# Side-chain substitutions in a nanobody designed against protein YffB

An exposed leucine near the end of a helix marks the site on protein YffB examined here. Alanines lie beside it, and charged residues border the patch.

Target sequence: MTITMYGITNCDTIKKARAWLESHDVAYRFHDYRVEGLEADRLDGWSSKVGWEILLNKSSTTFRGLSDTDRLSLDETKAKALMLAKPTMIKRPVLDLGDRILVGFKPDVYQQAVGGLK

Starting nanobody (VHH): QLQLVESGGGLVQPGGSLRLSCEASGFTFSRLFLGWYRQAPGKQRELVAFIFTDSSTTYADSVKGRFTISRDNAKNTVYLQMNSLRPEDTAIYYCAAIGMIRGRLARYWGKGTPVTVSS

Predicted complex (target, then binder):
């Protein structure tokens, strides 16, 4: 099973999530959006699993720069296009386990998903 | 055949202006989301401006108030008007189109047009 964490370097939450995986001997690959980009099919797959609203990072500079009208007019297609155009619009990390994804970092959620304990 | 062709780049003095154009062919243009990206040497490609199918726009903070993205659906063309240019705007500028192709999200890139802002 190949586990991939998606995000950007120099994010505090990414640092915490990586430290958690490493301290628990969980093998993973890190995918930096700004270095490696993001495939449209991957984003579509994530949106199908958890929905575009869960993925959208409303704290991003690009989102905060939208007018109130533009924020109210966002729909699935616009949001996915914007997230593909600027992956910093996506909440981070996304931990892709193949059959499901985890959005954001919570240690208890990571423990349950990949900790290897019942 | 899906193509994006940029034009309008070149050498300009600080404080000057340029207008970039990107003509799309082989697309249903009115259904595209369009963006301009730039990449300076040794740096990562970054989004500069983005325009939705309804012509609403968003900009990188570094270009707000100086750059304007617009579209002309009749000409299948997206523009980037760049005013008050600075040396840090020097980069290769890329047109990008994002749209639904056979029910799937896809992104296409142009080949880029260089912009140099120098005395």
């Amino acid at each position: 099973m190949t586990i991939t964490m998606y995000g950007i370097t120099n994010c505090d939450t990414i640092k915490k999530a990586r430290a958690w995986l490493e301290s628990h001997d969980v093998a993973y690959r890190f995918h930096d959006y700004r270095v490696e980009g993001l495939e449209a099919d991957r984003l579509d797959g994530w949106s199908s699993k958890v929905g575009w609203e869960i993925l959208l990072n409303k704290s991003s500079t690009t989102f905060r720069g939208l007018s109130d009208t533009d924020r109210l007019s966002l729909d699935e297609t616009k949001a996915k296009a914007l997230m593909l155009a600027k992956p910093t619009m996506i909440k981070r990390p996304v931990l892709d386990l193949g059959d499901r994804i985890l959005v954001g970092f919570k240690p208890d959620v990571y423990q349950q998903a990949v900790g290897g304990l019942k | 055949q899906l193509q994006l062709v940029e034009s309008g780049g070149g050498l300009v003095q600080p404080g000057g202006s340029l207008r970039l154009s990107c003509e799309a062919s082989g697309f249903t243009f009115s259904r595209l989301f369009l963006g301009w990206y730039r990449q300076a040497p040794g740096k990562q490609r970054e989004l500069v401006a983005f325009i939705f199918t309804d012509s609403s726009t968003t900009y990188a903070d570094s270009v707000k108030g100086r750059f304007t993205i617009s579209r002309d659906n009749a000409k299948n063309t997206v523009y980037l008007q760049m005013n008050s240019l600075r040396p840090e705007d020097t980069a290769i500028y890329y047109c990008a189109a994002i749209g639904m192709i056979r029910g799937r999200l896809a992104r296409y890139w142009g080949k880029g047009t260089p912009v140099t802002v120098s005395s």

All structures and binding effects described here are predicted by computation, and none is measured at the bench. Numbering is sequential along each chain and follows no antibody scheme.

The leucine, target Leu84, initially meets the binder's third complementarity-determining loop (CDR3), while CDR1, CDR2 and the framework cover neighbouring surface. Each design makes one substitution in the binder and is compared with the parent sequence, meaning the best design so far.

## 1. p.Thr58Phe

Binder Thr58, in CDR2, only grazes target Thr62 and Leu66. With phenylalanine in its place, predicted affinity increases. The ring rests against both residues and target Lys86, and binder Leu47 gains contact with target Ala85. The larger nonpolar side chain probably covers surface that threonine can hardly reach. The substitution is carried forward.

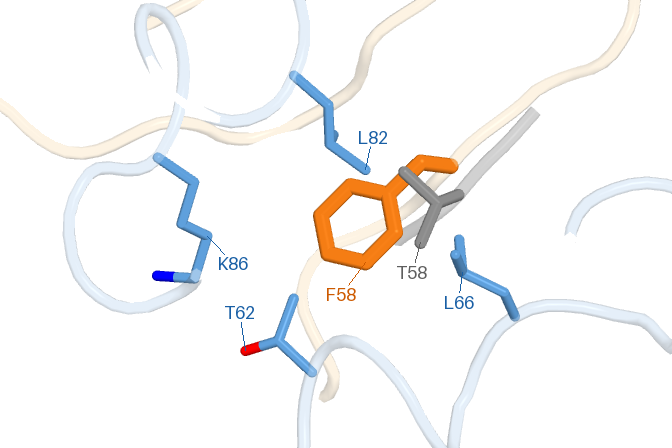
The p.Thr58Phe site is shown with the old side chain in gray, the new one in orange, and target Thr62, Leu66, Leu82 and Lys86 in blue. Only one of the repeated predictions is pictured each time, with dashes for its possible hydrogen bonds; the text goes by what most predictions agree on, which may be fewer bonds.

## 2. p.Arg107Leu

In CDR3, Arg107 hydrogen-bonds to the backbone of target Leu38 and Leu84 and also lies against Leu84. Leucine here gives a predicted loss. It makes only marginal contact with Leu84, and the backbone hydrogen bond from binder Leu105 to target Asp44 disappears. A hydrocarbon side chain cannot donate hydrogen bonds to backbone carbonyls, which likely contributes.

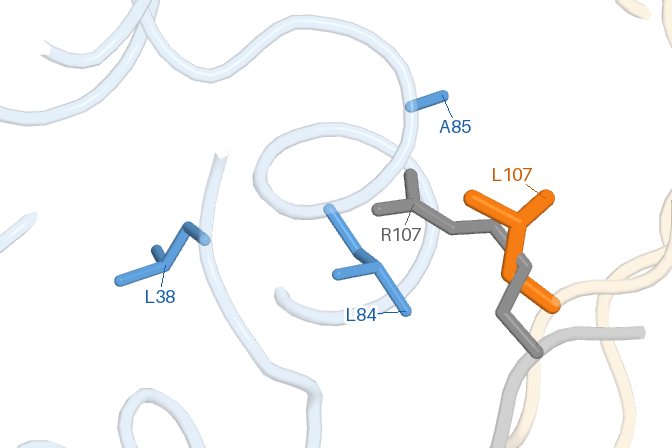
The p.Arg107Leu substitution appears beside target Leu38, Leu84 and Ala85.

## 3. p.Gly99Ala

Gly99 of CDR3 has no stable contact with the target. When it becomes alanine, the modelled interface improves. Ala99 makes no stable contact either, but binder Met100 gains packing with target Thr77, and binder Leu105 with target Leu43. Meanwhile, binder Phe58 loses target Leu66, and binder Asp54 comes close to the similarly charged target Asp70. The benefit appears indirect, perhaps because alanine restricts the loop's flexibility. Ala99 joins the parent sequence.

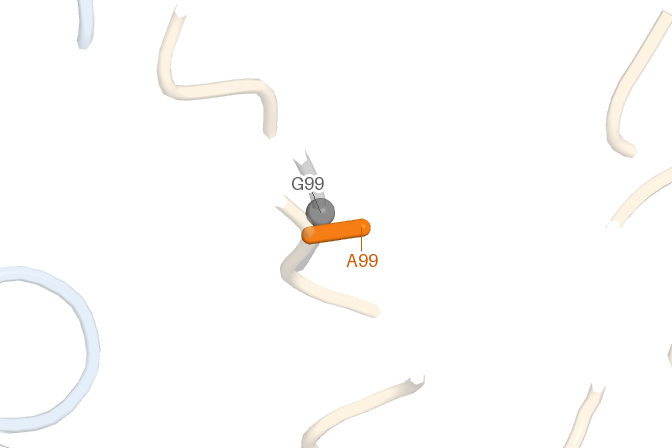
The p.Gly99Ala site has no target residue near enough to be drawn.

## 4. p.Leu105Tyr

Leu105 of CDR3 sits among target Ala40, Leu43, Lys80 and Leu84, with its backbone hydrogen-bonded to target Asp44. Predicted affinity is much lower with tyrosine. The new residue keeps the Asp44 bond, adds one to the backbone of target Thr77 and lies against Lys80 and Ala81, but leaves Ala40, Leu43 and Leu84. The ring seems to fit poorly in this nonpolar recess between helices.

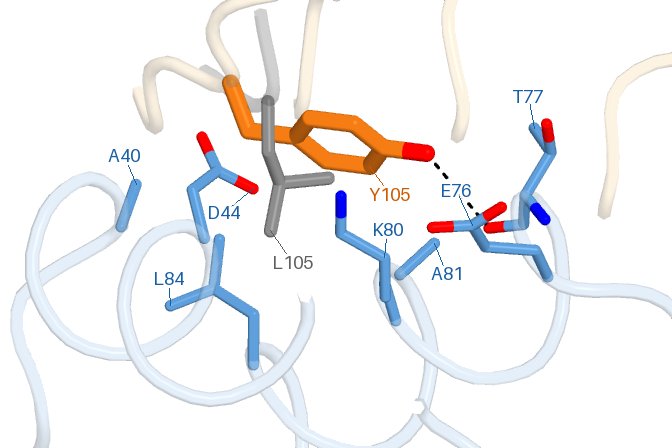
Target Ala40, Asp44, Thr77, Lys80, Ala81 and Leu84 surround p.Leu105Tyr.

## 5. p.Arg104Lys

Arg104 of CDR3 forms a salt bridge with target Asp41. Exchanging it for lysine leaves predicted affinity essentially unchanged. Lys104 lacks the bridge and only brushes target Asp44, suggesting that this particular ion pair adds little, at least while the positive charge remains. The parent sequence keeps arginine.

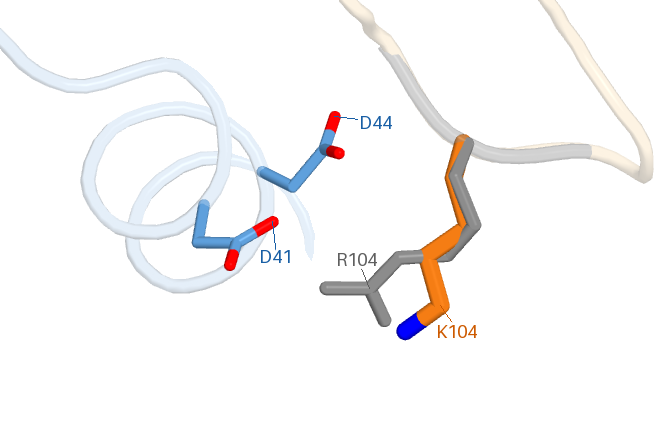
The p.Arg104Lys substitution is drawn with target Asp41 and Asp44.

## 6. p.Ile98Tyr

Ile98 of CDR3 covers target Ala81, Leu84 and Ala85 on one face of a helix. With tyrosine, the modelled interface deteriorates sharply. Tyr98 retains only Leu84, and binder Leu105 loses target Ala40 and Leu43. The likely cause is excess bulk where the chains approach closely, which also unsettles the adjacent packing.

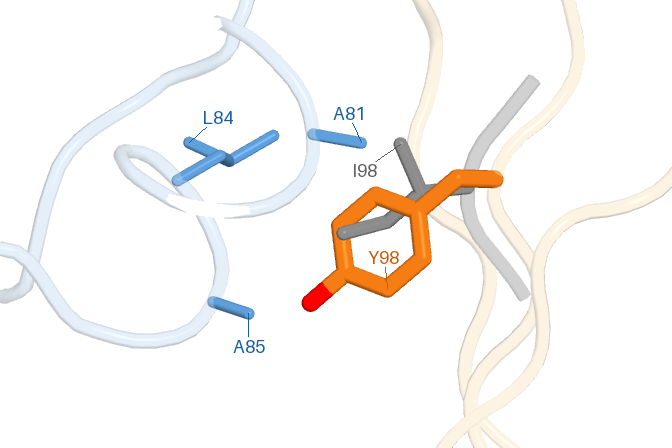
Target Ala81, Leu84 and Ala85 are shown next to p.Ile98Tyr.

## 7. p.Arg107Ser

Serine replaces binder Arg107, which reaches the backbone of target Leu38 and Leu84. The result is a large predicted loss. Ser107 has no persistent contact, binder Leu105 separates from target Ala40, and binder Ser56 loses a hydrogen bond to target Asp70. Serine can donate a hydrogen bond but is presumably too short to span this gap.

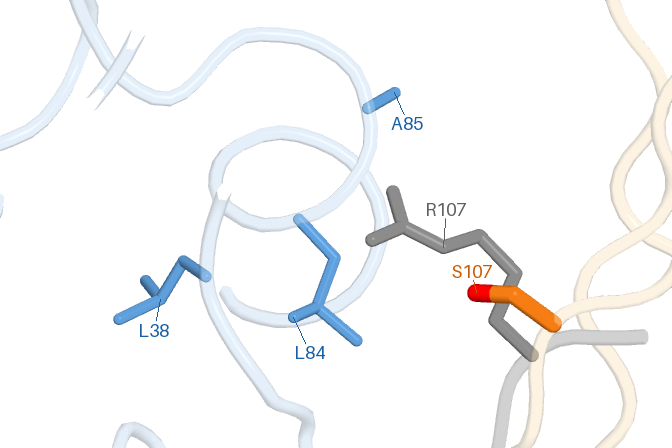
The view of p.Arg107Ser includes target Leu38, Leu84 and Ala85.

## 8. p.Leu105Trp

This design puts tryptophan in place of binder Leu105, in the recess lined by target Ala40, Leu43, Lys80 and Leu84. Predicted affinity decreases steeply. Trp105 lies along target Thr77, Lys80, Ala81 and Leu84, without the Ala40 and Leu43 contacts or the backbone bond to Asp44. Extra hydrophobic area apparently cannot make up for a shape that misses the recess.

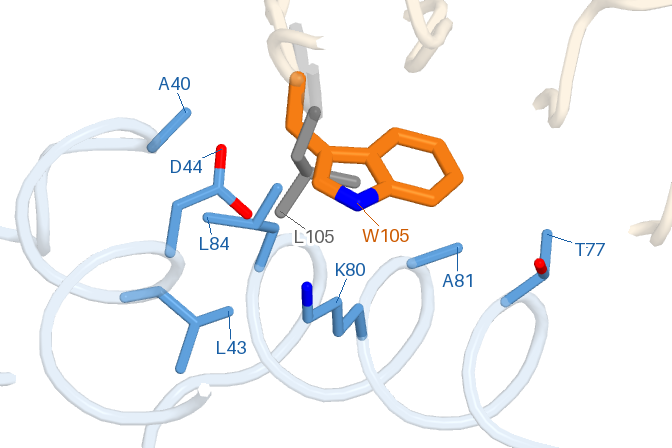
The p.Leu105Trp site appears among target Ala40, Leu43, Asp44, Thr77, Lys80, Ala81 and Leu84.

## 9. p.Arg107Glu

Glutamate reverses the charge of binder Arg107, the hydrogen-bond donor to target Leu38 and Leu84. Predicted affinity is far lower. Glu107 still touches Leu84 but forms neither bond, and binder Leu105 loses target Ala40 and Leu43. A carboxylate has no hydrogen to donate and is probably unfavorable near carbonyl oxygens.

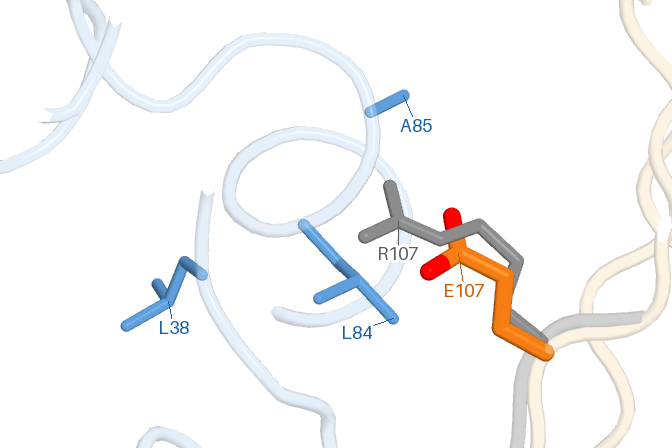
Target Leu38, Leu84 and Ala85 are drawn around p.Arg107Glu.

## 10. p.Phe58Glu

In the parent sequence, Phe58 of CDR2 rests on target Thr62 and Lys86. Glutamate at this position lowers predicted affinity. It forms a salt bridge with Lys86 but gives up the ring's packing. An ion pair competing with water is plausibly worth less here than nonpolar contact.

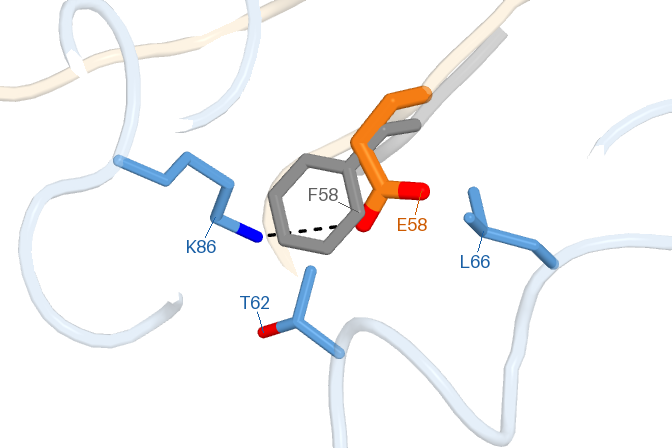
The p.Phe58Glu substitution is shown with target Thr62, Leu66 and Lys86.

## 11. p.Ala106Leu

Ala106 of CDR3 makes glancing contact with target Ala40. The modelled interface deteriorates when it becomes leucine. Leu106 finds no stable partner, and its neighbour Leu105 loses target Ala40. The larger side chain may disturb the seating of the loop while adding no contact of its own.

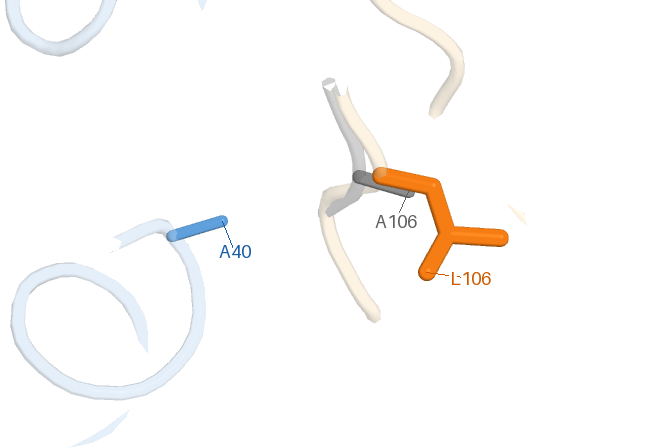
Target Ala40 appears beside p.Ala106Leu.

## 12. p.Arg107Asn

Asparagine takes the place of binder Arg107, which bonds to the main chain of target Leu38 and Leu84. A large predicted loss follows. Asn107 contacts Leu84 without either hydrogen bond, and binder Leu105 comes away from target Ala40 and Leu43. As with serine, polarity seems insufficient without arginine's reach.

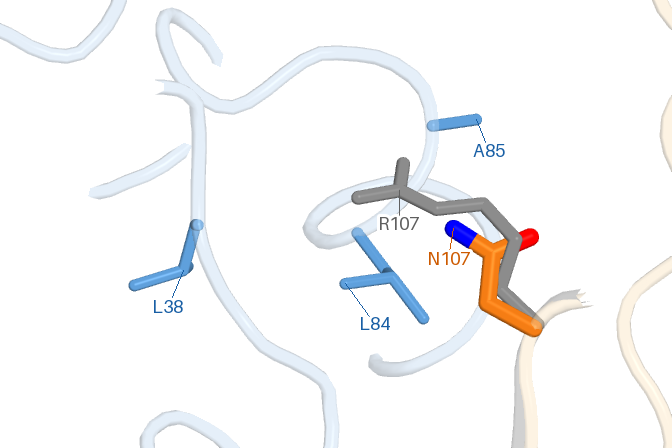
The p.Arg107Asn site is pictured with target Leu38, Leu84 and Ala85.

## 13. p.Ile98Phe

Binder Ile98, lying over target Ala81, Leu84 and Ala85, becomes phenylalanine. Predicted affinity decreases greatly. Phe98 keeps Leu84 and Ala85, but binder Leu105 trades target Ala40, Leu43 and Leu84 for Ala81. Because phenylalanine lacks tyrosine's hydroxyl and fares similarly, the ring itself is the probable difficulty.

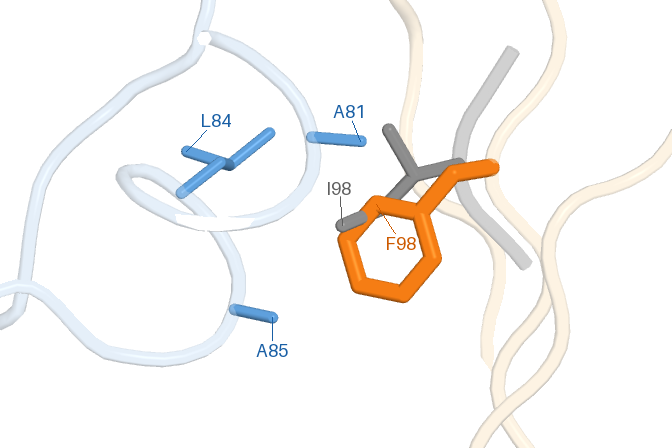
The view of p.Ile98Phe includes target Ala81, Leu84 and Ala85.

## 14. p.Ile98Arg

Arginine replaces binder Ile98 opposite the same patch of target Ala81, Leu84 and Ala85. Predicted affinity is much lower. The model cannot place this binder reliably, so no new contacts can be assigned. Burying a long, charged side chain against nonpolar surface would be costly, although that explanation rests on general chemistry alone.

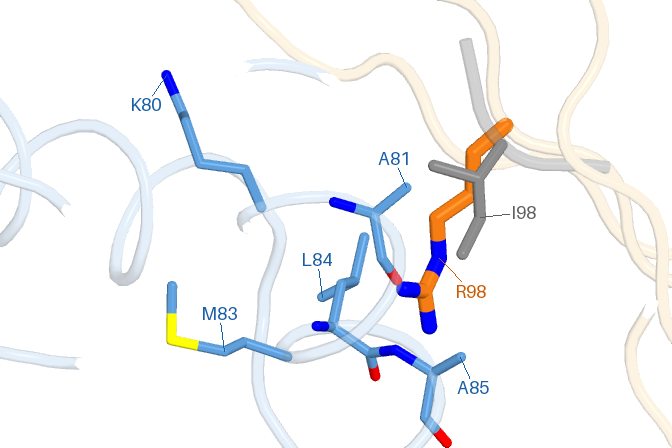
The p.Ile98Arg variant is laid onto the parent sequence's pose, near target Lys80, Ala81, Met83, Leu84 and Ala85.

## 15. p.Ala106Glu

Binder Ala106, which just reaches target Ala40, is changed to glutamate. This design shows a predicted loss. Glu106 keeps the faint contact, but binder Leu105 loses target Ala40 and Leu43. Both a nonpolar and a charged replacement loosen Leu105, which suggests that small size matters at position 106.

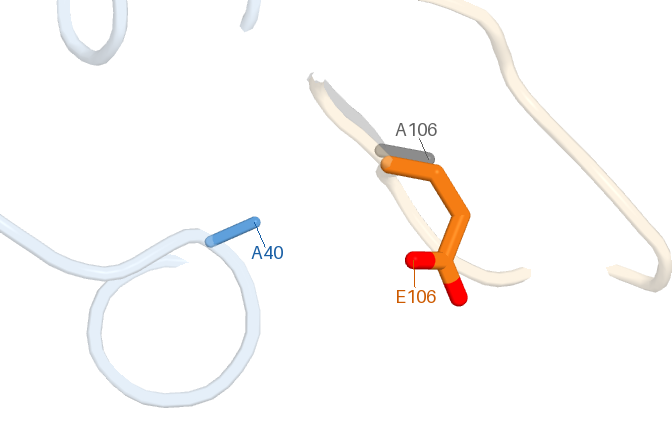
The p.Ala106Glu substitution is drawn next to target Ala40.

## 16. p.Asp54Tyr

Asp54 of CDR2 forms a salt bridge with target Lys78 and also lies near the negative charge of target Asp70. Tyrosine here gives a predicted gain. Tyr54 has no stable target contact, but binder Phe52 now packs against target Leu66, Asp70 and Leu74. Binder Tyr37 and Leu47 lose a hydrogen bond and packing, respectively, with target Ala85, and binder Phe50 leaves target Ala81.

Removing the charge repulsion may let CDR2 settle closer to Asp70, so the gain need not reflect a preference for tyrosine itself. The substitution enters the parent sequence.

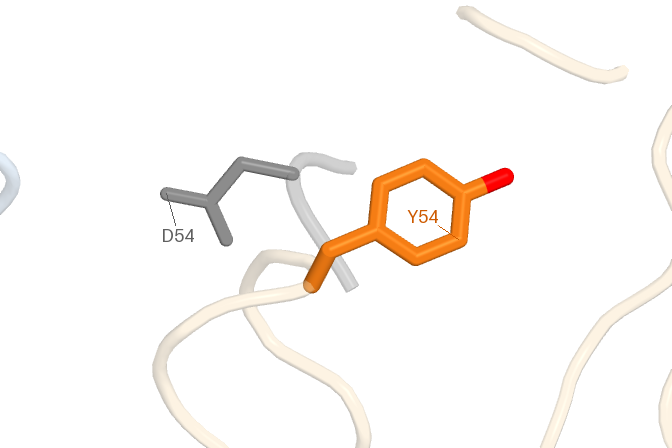
For p.Asp54Tyr, the previous binder is laid onto the new pose, with no target residue close enough to be drawn.

## 17. p.Leu105Val

Valine shortens binder Leu105, which contacts target Ala40, Leu43, Lys80 and Leu84. The modelled interface deteriorates severely. Val105 touches target Thr77, Lys80 and Ala81 and lacks the backbone bond to Asp44. Farther away, binder Phe52 loses target Asp70 and Leu74. Smaller and larger residues both miss Ala40 and Leu43, so leucine's particular length and branching appear to matter.

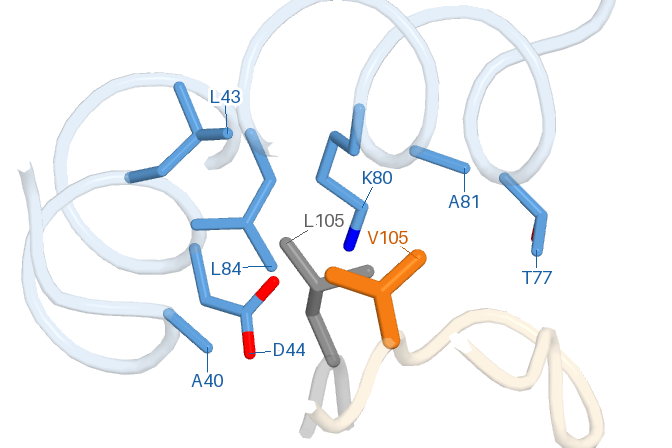
Target Ala40, Leu43, Asp44, Thr77, Lys80, Ala81 and Leu84 frame p.Leu105Val.

## 18. p.Ser56Glu

Ser56 of CDR2 hydrogen-bonds to target Asp70. With glutamate, predicted affinity decreases. Glu56 lies against Asp70, bringing negative charges together, while binder Thr53 loses its packing on Asp70 and binder Phe52 leaves target Leu74. Exchanging a hydrogen bond for repulsion is the likely cause.

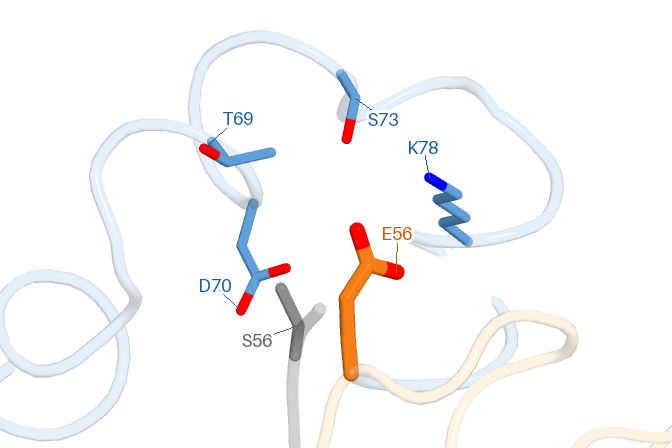
For p.Ser56Glu, the previous binder is laid onto the new pose beside target Thr69, Asp70, Ser73 and Lys78.

## 19. p.Thr57Leu

Thr57 of CDR2 makes no lasting contact with the target. Predicted affinity stays about the same with leucine. Leu57 is equally uninvolved, consistent with a side chain outside the interface, and threonine is retained.

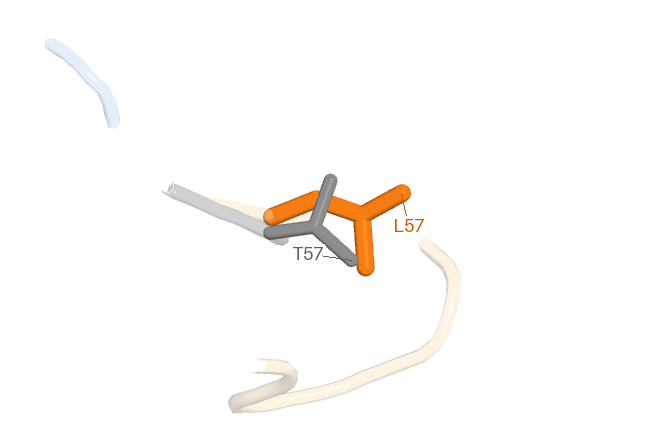
The p.Thr57Leu site is shown with no target residue in drawing range.

## Resulting design and site preferences

The best design overall is design 16, carrying p.Thr58Phe + p.Gly99Ala + p.Asp54Tyr. Its predicted affinity is much higher than that of the starting nanobody, and its interface is modelled with confidence.

Final sequence: QLQLVESGGGLVQPGGSLRLSCEASGFTFSRLFLGWYRQAPGKQRELVAFIFTYSSTFYADSVKGRFTISRDNAKNTVYLQMNSLRPEDTAIYYCAAIAMIRGRLARYWGKGTPVTVSS

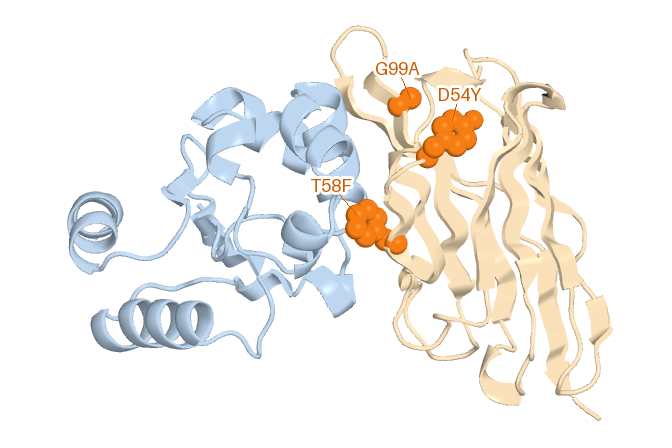
The whole final complex shows the target in pale blue and the binder in pale orange, with side chains that differ from the start as orange spheres.

The predictions favor a closely fitted CDR3 around target Leu84. Binder Ile98 covers target Ala81, Leu84 and Ala85, binder Leu105 reaches between helices to target Ala40 and Leu43, and binder Arg107 supplies a long hydrogen-bond donor for the backbone of target Leu38 and Leu84. Alanine is the preferred residue among those tried at binder positions 99 and 106, probably because it supports this arrangement.

In CDR2, the predictions favor an aromatic ring at position 58 against target Thr62, Leu66, Leu82 and Lys86. They also favor neutral residues around target Asp70, where binder Thr53 and Ser56 form hydrogen bonds and Phe52 packs. Binder Phe33, Phe50 and Met100 add contact along the target helix, although, like Phe52 and Thr53, they are untested by substitution. Lysine at binder position 104 and leucine at 57 are tolerated.

The changes to avoid in the binder, on these predictions, are an aromatic ring or arginine at 98, a larger or smaller side chain at 105, added bulk at 106, loss of arginine at 107, and acidic residues at 54, 56 or 58.